An arginine on a helical face of a Burkholderiaceae phage tail protein is the landmark of this binding site. It offers a nanobody both a positive charge to pair with and a long stalk to lean against, and around it lie hydrophobic side chains, small alanines and a scattering of polar groups.

The target sequence: MRAQATGKRLAVKDRVPIAVDPPPPTRAELANAKRAQRDAALKATDWLVSRHQDEQLLGDGTTLTADQFATLLRYRQSLREASDLPGWPNAELPSPPPFAGAQPVATV

The starting nanobody: QVQLVESGGGLVQAGGSLRLSCAASGSISGVFLTGWYRQAPGKQRELVAAIYSGGSTEYADSVKGRFTLSRDNAKNTVYLQMNSLKPEDTAVYYCNVLGSRDYWGQGTQVTVSS

Modelled complex:
Amino acid sequence: MRAQATGKRLAVKDRVPIAVDPPPPTRAELANAKRAQRDAALKATDWLVSRHQDEQLLGDGTTLTADQFATLLRYRQSLREASDLPGWPNAELPSPPPFAGAQPVATV
Amino acid sequence: QVQLVESGGGLVQAGGSLRLSCAASGSISGVFLTGWYRQAPGKQRELVAAIYSGGSTEYADSVKGRFTLSRDNAKNTVYLQMNSLKPEDTAVYYCNVLGSRDYWGQGTQVTVSS
């Protein structure tokens, strides 16, 4: 709250803004934060998909097995579908598979 | 609506052979992997064999040299040739196509008697 200057007006102590608890986040604000977390989790795993596809084209073997790659793709799809679940936006996002969990989500 | 129809399961003695088929009712776009999973009673479903869109194949260690995955693109069909079958191969076998969507067959029982 901004005090308006009015020249010789007396500043009164009881007109100082009092601190109140902030309002709780809206559902929309929670959903936006959750979408940002989801998008970061997808981005953090993009390189794994690209690497596997490159390795397949090169034909010299892949770092992930076919089963691990399928698990990765299903994880990424569960992230995309998270907003369709009844617990949205309060429910936790799916956890990454162990072989992908070493990569940090992008920091703000 | 694409459906996967599995066939070729049954009862066979150890050392015998079976050929599983999985036919898709139409084309599926954006396919990454096509393959077979199996689930024995009380066990988790495991990947048995997979073929990538580019044609390279991968097999579980327990079936290498005994099972062969092949694909007939003109018929939208994949096959799993299972040779030298063991009682440990007894399971329900599921066809899977992982692409823009995750498609699963109904499962076909394979029972290998000793």

Every structure here is a prediction, and every effect on binding is judged from those models, with nothing measured. Nanobody residues are numbered straight along the chain, without an antibody numbering scheme.

That arginine is the target's R74. At the start, the binder meets it with a salt bridge from D102 and hydrogen bonds from N96 and framework Y37, while L98 lies against it. The binder's F32, L33 and Y52 cover parts of the neighboring patch formed by the target's A66, F69, A70 and L73. Each mutant is built on the best design so far and compared with it.

With F32→W/Y52→E/E58→N, predicted binding weakens. In CDR1, W32 keeps the old contacts with the target's F69 and L73 and adds Q53. In CDR2, E52 hydrogen bonds to the target's H52 and Q56 but gives up the tyrosine's packing on F69, while N58 loses glutamate's hydrogen bond to the A66 backbone. The binder's S56 also lets go of the target's Q56. Polar contacts may be poor compensation for a lost ring, and the starting design stays.

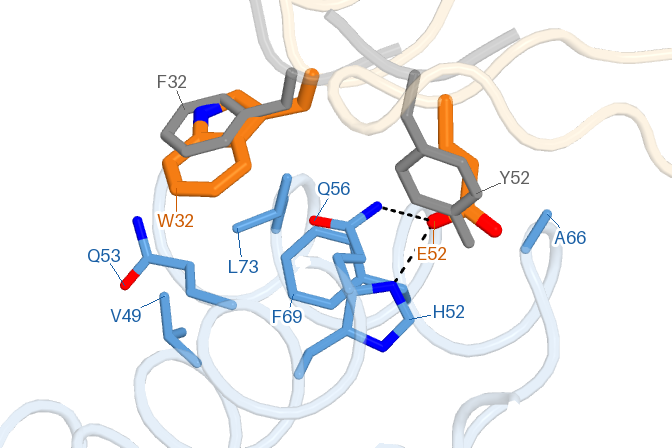
Y52→E and F32→W near the target's H52, Q53, Q56, F69 and L73, with old side chains gray, new ones orange and target residues blue. In every panel, a dashed line is a polar contact in that particular model; only those that persist from model to model count as bonds in the text.

Modelled binding deteriorates sharply after G54→N/S56→G/D102→E. CDR2's G54 had no stable contact, but S56 supplied a hydrogen bond to the target's Q56, which a glycine side chain cannot make. In CDR3, glutamate keeps the charge that paired with R74 but holds it farther out. The mutant has no reliable pose, so the cause remains open.

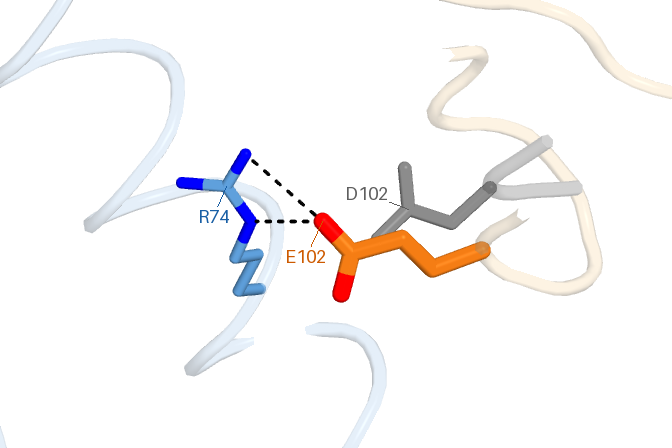
D102→E beside the target's R74.

With Y52→T/E58→N installed in CDR2, the nanobody is expected to be a far inferior binder. Tyrosine spanned the target's H52, Q56, A66 and F69, and threonine is probably too short to do that. Asparagine also removes charge and reach from position 58. No convincing complex emerges to test either idea.

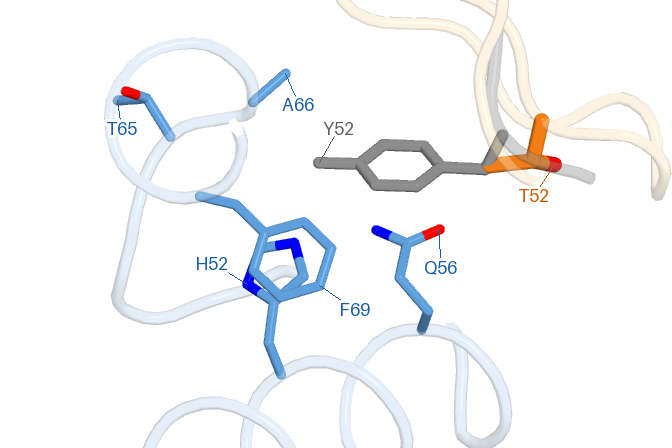
Y52→T laid onto the earlier pose, near the target's H52, Q56, A66 and F69.

The N96→E/L98→Y/D102→W mutant is predicted to bind much less tightly than the best design so far. All three CDR3 residues touched R74. The mutations move the negative charge from 102 to 96 and bring in bulky rings, which may crowd the arginine, although the placement is too uncertain to tell.

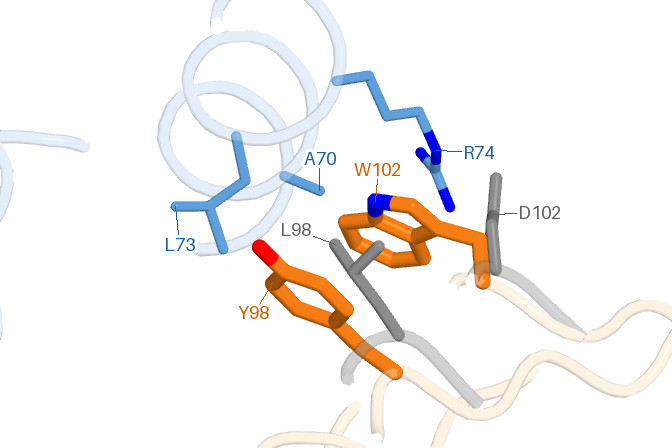
L98→Y and D102→W laid onto the earlier pose, around the target's A70, L73 and R74.

The binder bearing L33→M/Y52→F/G99→A sticks to the target better in the prediction. The pose shifts. Without its hydroxyl, CDR2's F52 leaves the target's H52 and Q56 and settles on F69, A70 and L73, a greasy surface well suited to a plain aromatic ring. The binder's E58 takes over hydrogen bonding to H52, and framework L47 gains a backbone hydrogen bond to the target's D67. CDR1's M33 keeps A70 but drops A66, and CDR3's A99 only grazes Q77.

There are costs, as F32 leaves L73 and S56 trades its hydrogen bond to Q56 for simple packing. The ring's new seat is a plausible source of the gain, but the mutations are not tested separately. All three are carried forward.

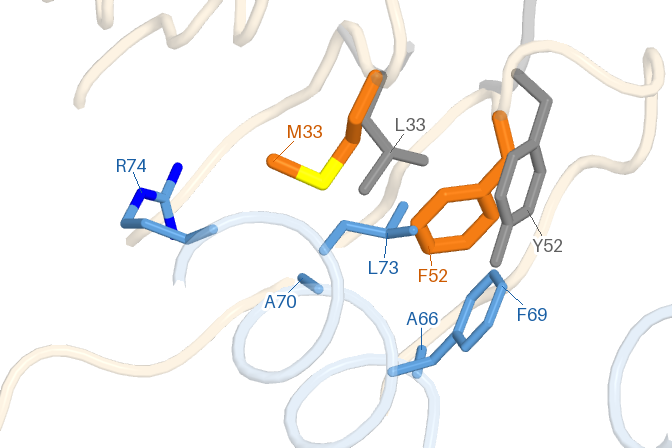
Y52→F and L33→M near the target's A66, F69, A70, L73 and R74, with the old binder laid onto the new pose.

In this binder, S56→Y/D102→E greatly reduces predicted binding. A large ring replaces the small CDR2 serine resting on the target's Q56, and the acid paired with R74 again grows longer. Either could upset the fit, and the model finds no dependable arrangement.

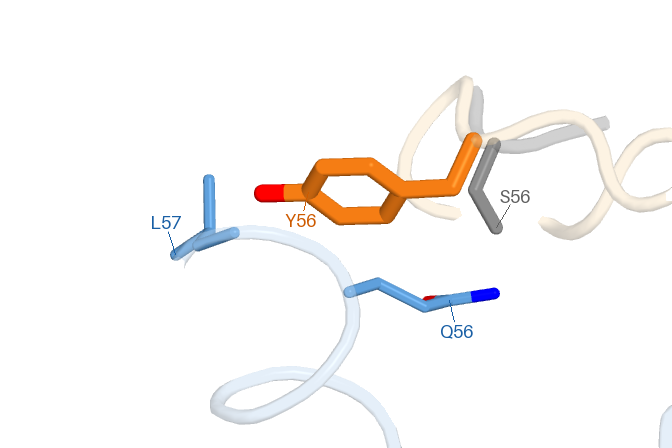
S56→Y beside the target's Q56 and L57.

With F52→E/S56→A/L98→M, computed binding falls steeply. In the existing pose, E52 would put a charge on the hydrophobic F69, A70 and L73, the likeliest problem. Alanine at 56 and a more flexible methionine against L73 and R74 look milder, but without a trustworthy structure that is only an inference.

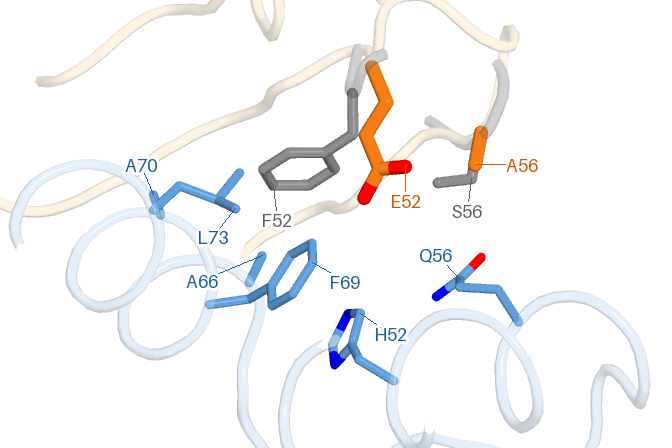
F52→E and S56→A laid onto the earlier pose, near the target's Q56, F69, A70 and L73.

Predicted binding remains comparable after S56→T/A99→Y/D102→Q. The nanobody docks differently, however. T56 hydrogen bonds to the target's D67 instead of resting on Q56, and Y99 brushes R74. Neutral Q102 gives up the salt bridge, packing on the target's P94 and S95 and hydrogen bonding to the S95 backbone. So the salt bridge appears dispensable in another pose. These mutations are not kept.

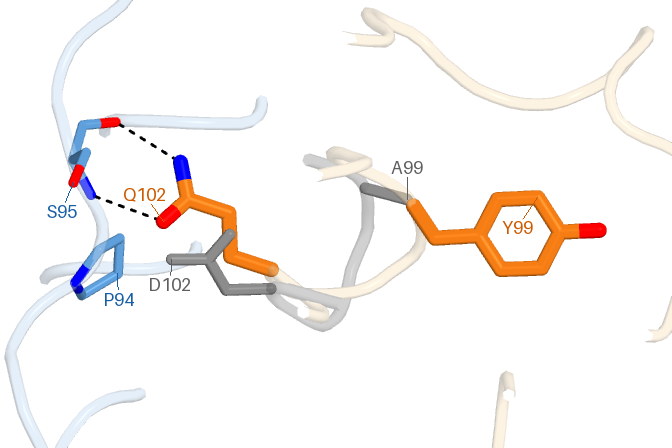
D102→Q and A99→Y with the target's P94 and S95, the old binder laid onto the new pose.

With Y59→R/L98→F installed, the model predicts a superior binder. In CDR3, leucine lay against the target's L73 and R74, whereas F98 lies against R74 and Q77. A flat ring is a good partner for the long side chains of arginine and glutamine. CDR2's position 59 only skims A66 before and after, so its contacts explain little.

The neighbors adjust too. F32 regains L73, M33 moves from A70 to R74, and E58 picks up packing on F69 as F52 loses it. Y37 no longer hydrogen bonds to R74. F98 looks the likelier contributor, though it is not isolated, and both mutations join the best design so far.

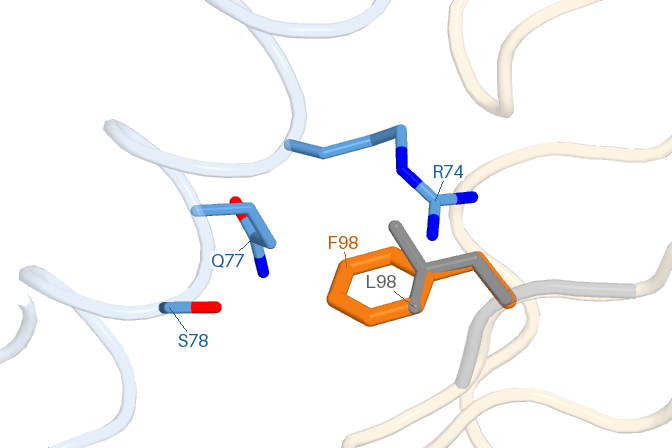
L98→F beside the target's R74, Q77 and S78, with the old binder laid onto the new pose.

The F52→Y/F98→L/D102→E mutant is expected to bind far less tightly. Two positions return to their starting residues, putting a hydroxyl back on the ring that now covers A70 and L73 and removing the ring beside R74. The longer acid at 102 complicates the reading, and the prediction settles on no clear pose.

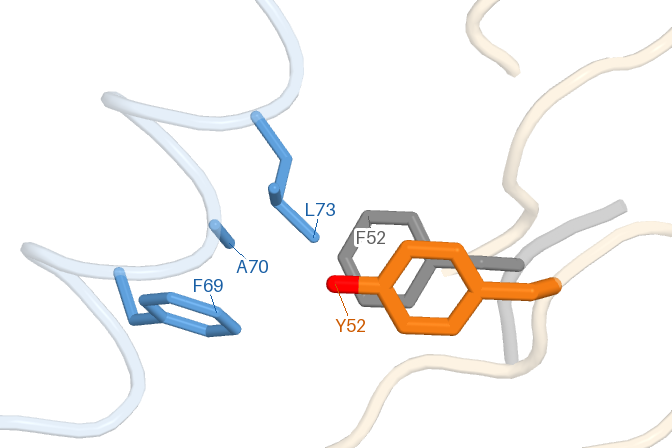
F52→Y laid onto the earlier pose, near the target's F69, A70 and L73.

The binder bearing F52→H/F98→N/D102→E sticks much worse in the model. It adopts another pose, in which its H52 leaves A70 and L73, packs on R74 and Q77, and hydrogen bonds to S78 and the R74 backbone. N98 hardly reaches the target's T71, and E102 finds no lasting partner. The new hydrogen bonds apparently cannot replace both phenylalanines and the salt bridge.

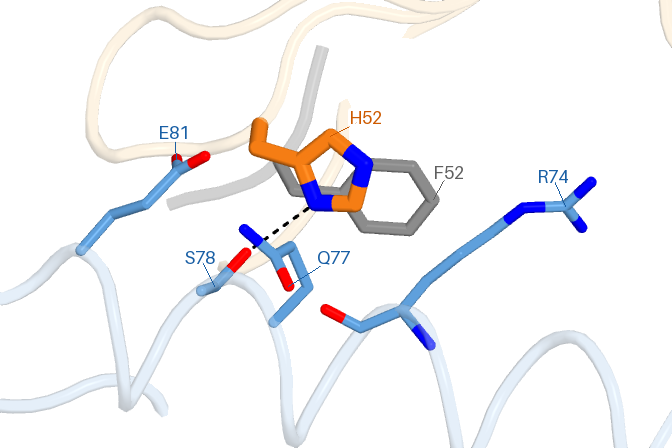
F52→H near the target's R74, Q77, S78 and E81, with the old binder laid onto the new pose.

Here, F52→Y/E58→D/F98→L cuts predicted binding severely. The same two reversions appear with D102 intact, so this loss cannot be blamed on a longer acid at 102. But E58 was hydrogen bonding to the target's H52 and Q56, and aspartate may fall short of them. No firm pose is available to separate these effects.

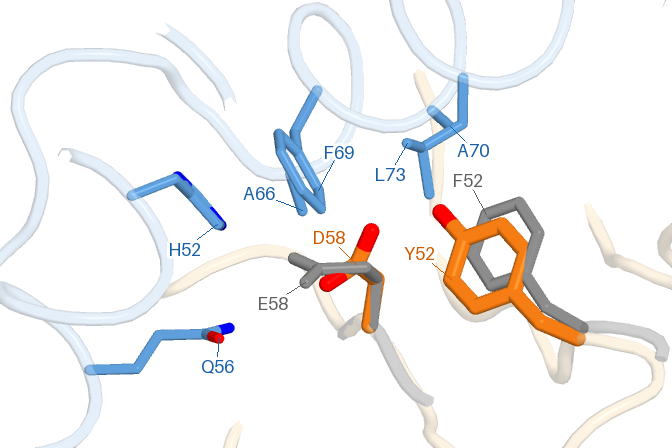
E58→D and F52→Y laid onto the earlier pose, near the target's H52, Q56, F69, A70 and L73.

With F32→W/E58→M/S100→E, modelled binding weakens greatly. W32 keeps L73 and Q77, adds R74 and even hydrogen bonds to Q77. M58 packs on A66, F69 and A70 but cannot keep glutamate's hydrogen bonds to H52 and Q56, and F52 slips off A70. In CDR3, S100 was hydrogen bonded to the target's E81, whereas E100 makes no stable contact, perhaps because like charges repel. Extra packing does not seem to make up for the lost polar partners.

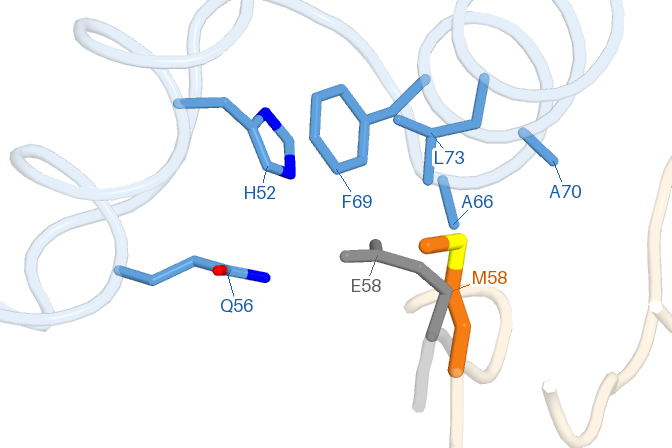
E58→M among the target's H52, Q56, A66, F69 and A70.

Computed binding deteriorates badly after E58→D/R59→Y/F98→D. The acid at 58 is shortened again, and the peripheral position 59 reverts. Aspartate at 98 might seem a natural match for R74, but it removes the ring against R74 and Q77 and adds a charge where D102 already serves the arginine. The model cannot place this mutant with confidence, so the explanation is tentative.

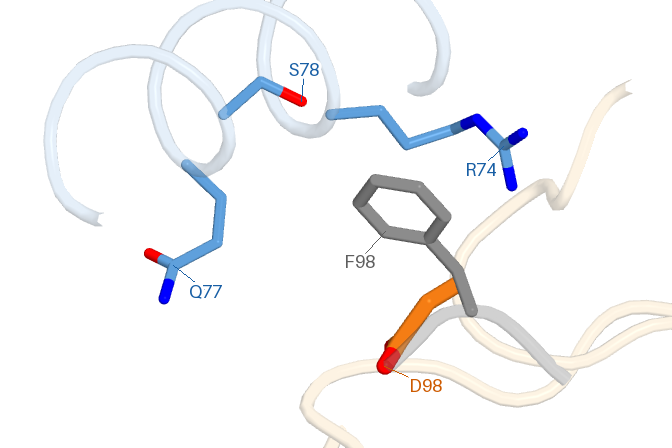
F98→D laid onto the earlier pose, beside the target's R74, Q77 and S78.

With F52→T/D102→W installed, the nanobody is predicted to be a much poorer binder. Threonine offers little surface to cover A70 and L73, and tryptophan cannot form a salt bridge with R74. Both substitutions have appeared in earlier mutants that lacked a credible pose, and this one lacks one too.

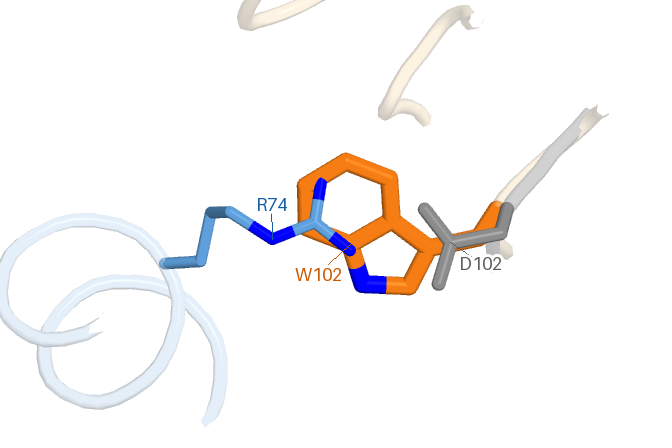
D102→W laid onto the earlier pose, beside the target's R74.

The F32→T/E58→N/S100→R mutant binds far less tightly in the prediction. R100 forms salt bridges with the target's E81 and D84, a sensible charge match, and M33 regains A70. Yet T32 keeps only Q77, losing L73. N58 hydrogen bonds to Q56 and the A66 backbone but abandons H52 and F69. Those losses probably outweigh the new salt bridges, whose own value remains unknown.

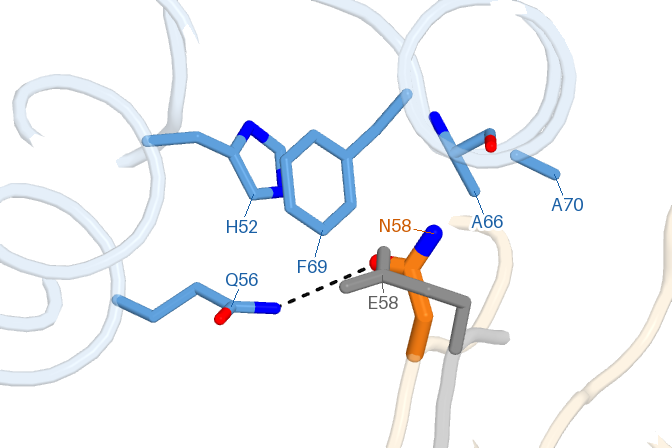
E58→N near the target's H52, Q56, A66, F69 and A70.

The best design overall carries L33→M/Y52→F/Y59→R/L98→F/G99→A. It is predicted to bind far better than the start, and its interface is modelled with confidence.

The final sequence: QVQLVESGGGLVQAGGSLRLSCAASGSISGVFMTGWYRQAPGKQRELVAAIFSGGSTERADSVKGRFTLSRDNAKNTVYLQMNSLKPEDTAVYYCNVFASRDYWGQGTQVTVSS

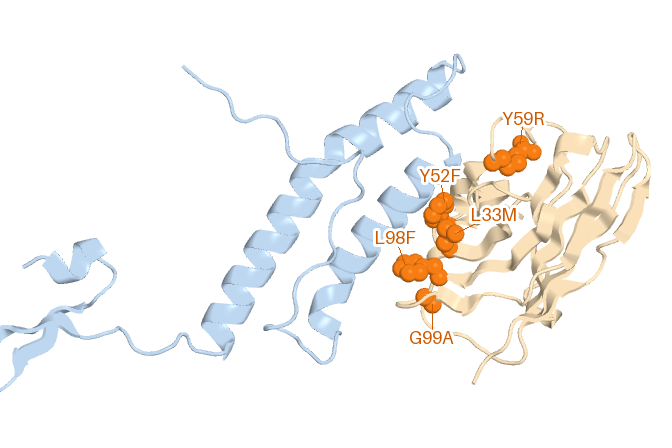
The whole final complex, with the target pale blue, the binder pale orange and side chains that differ from the start shown as orange spheres.

The predictions favor a binder that surrounds the target's R74 with both packing and polar partners: M33 and an aromatic F98 against it, N96 hydrogen bonding to it, and a short acid at 102 pairing with its charge. They favor hydrophobic rings on the adjacent surface, with F52 over A70 and L73 and F32 over L73 and Q77. Around these, a long acid at 58 reaches the target's H52 and Q56, S100 hydrogen bonds to E81, and framework L47 rests on A66 and D67.

The changes to avoid, going by the models, are small or polar residues in place of those phenylalanines, a shorter or uncharged side chain at 58, an acid facing E81, and glutamate or tryptophan at 102. Each was tried only alongside other mutations, so these are patterns across mutants and no single substitution is proven responsible.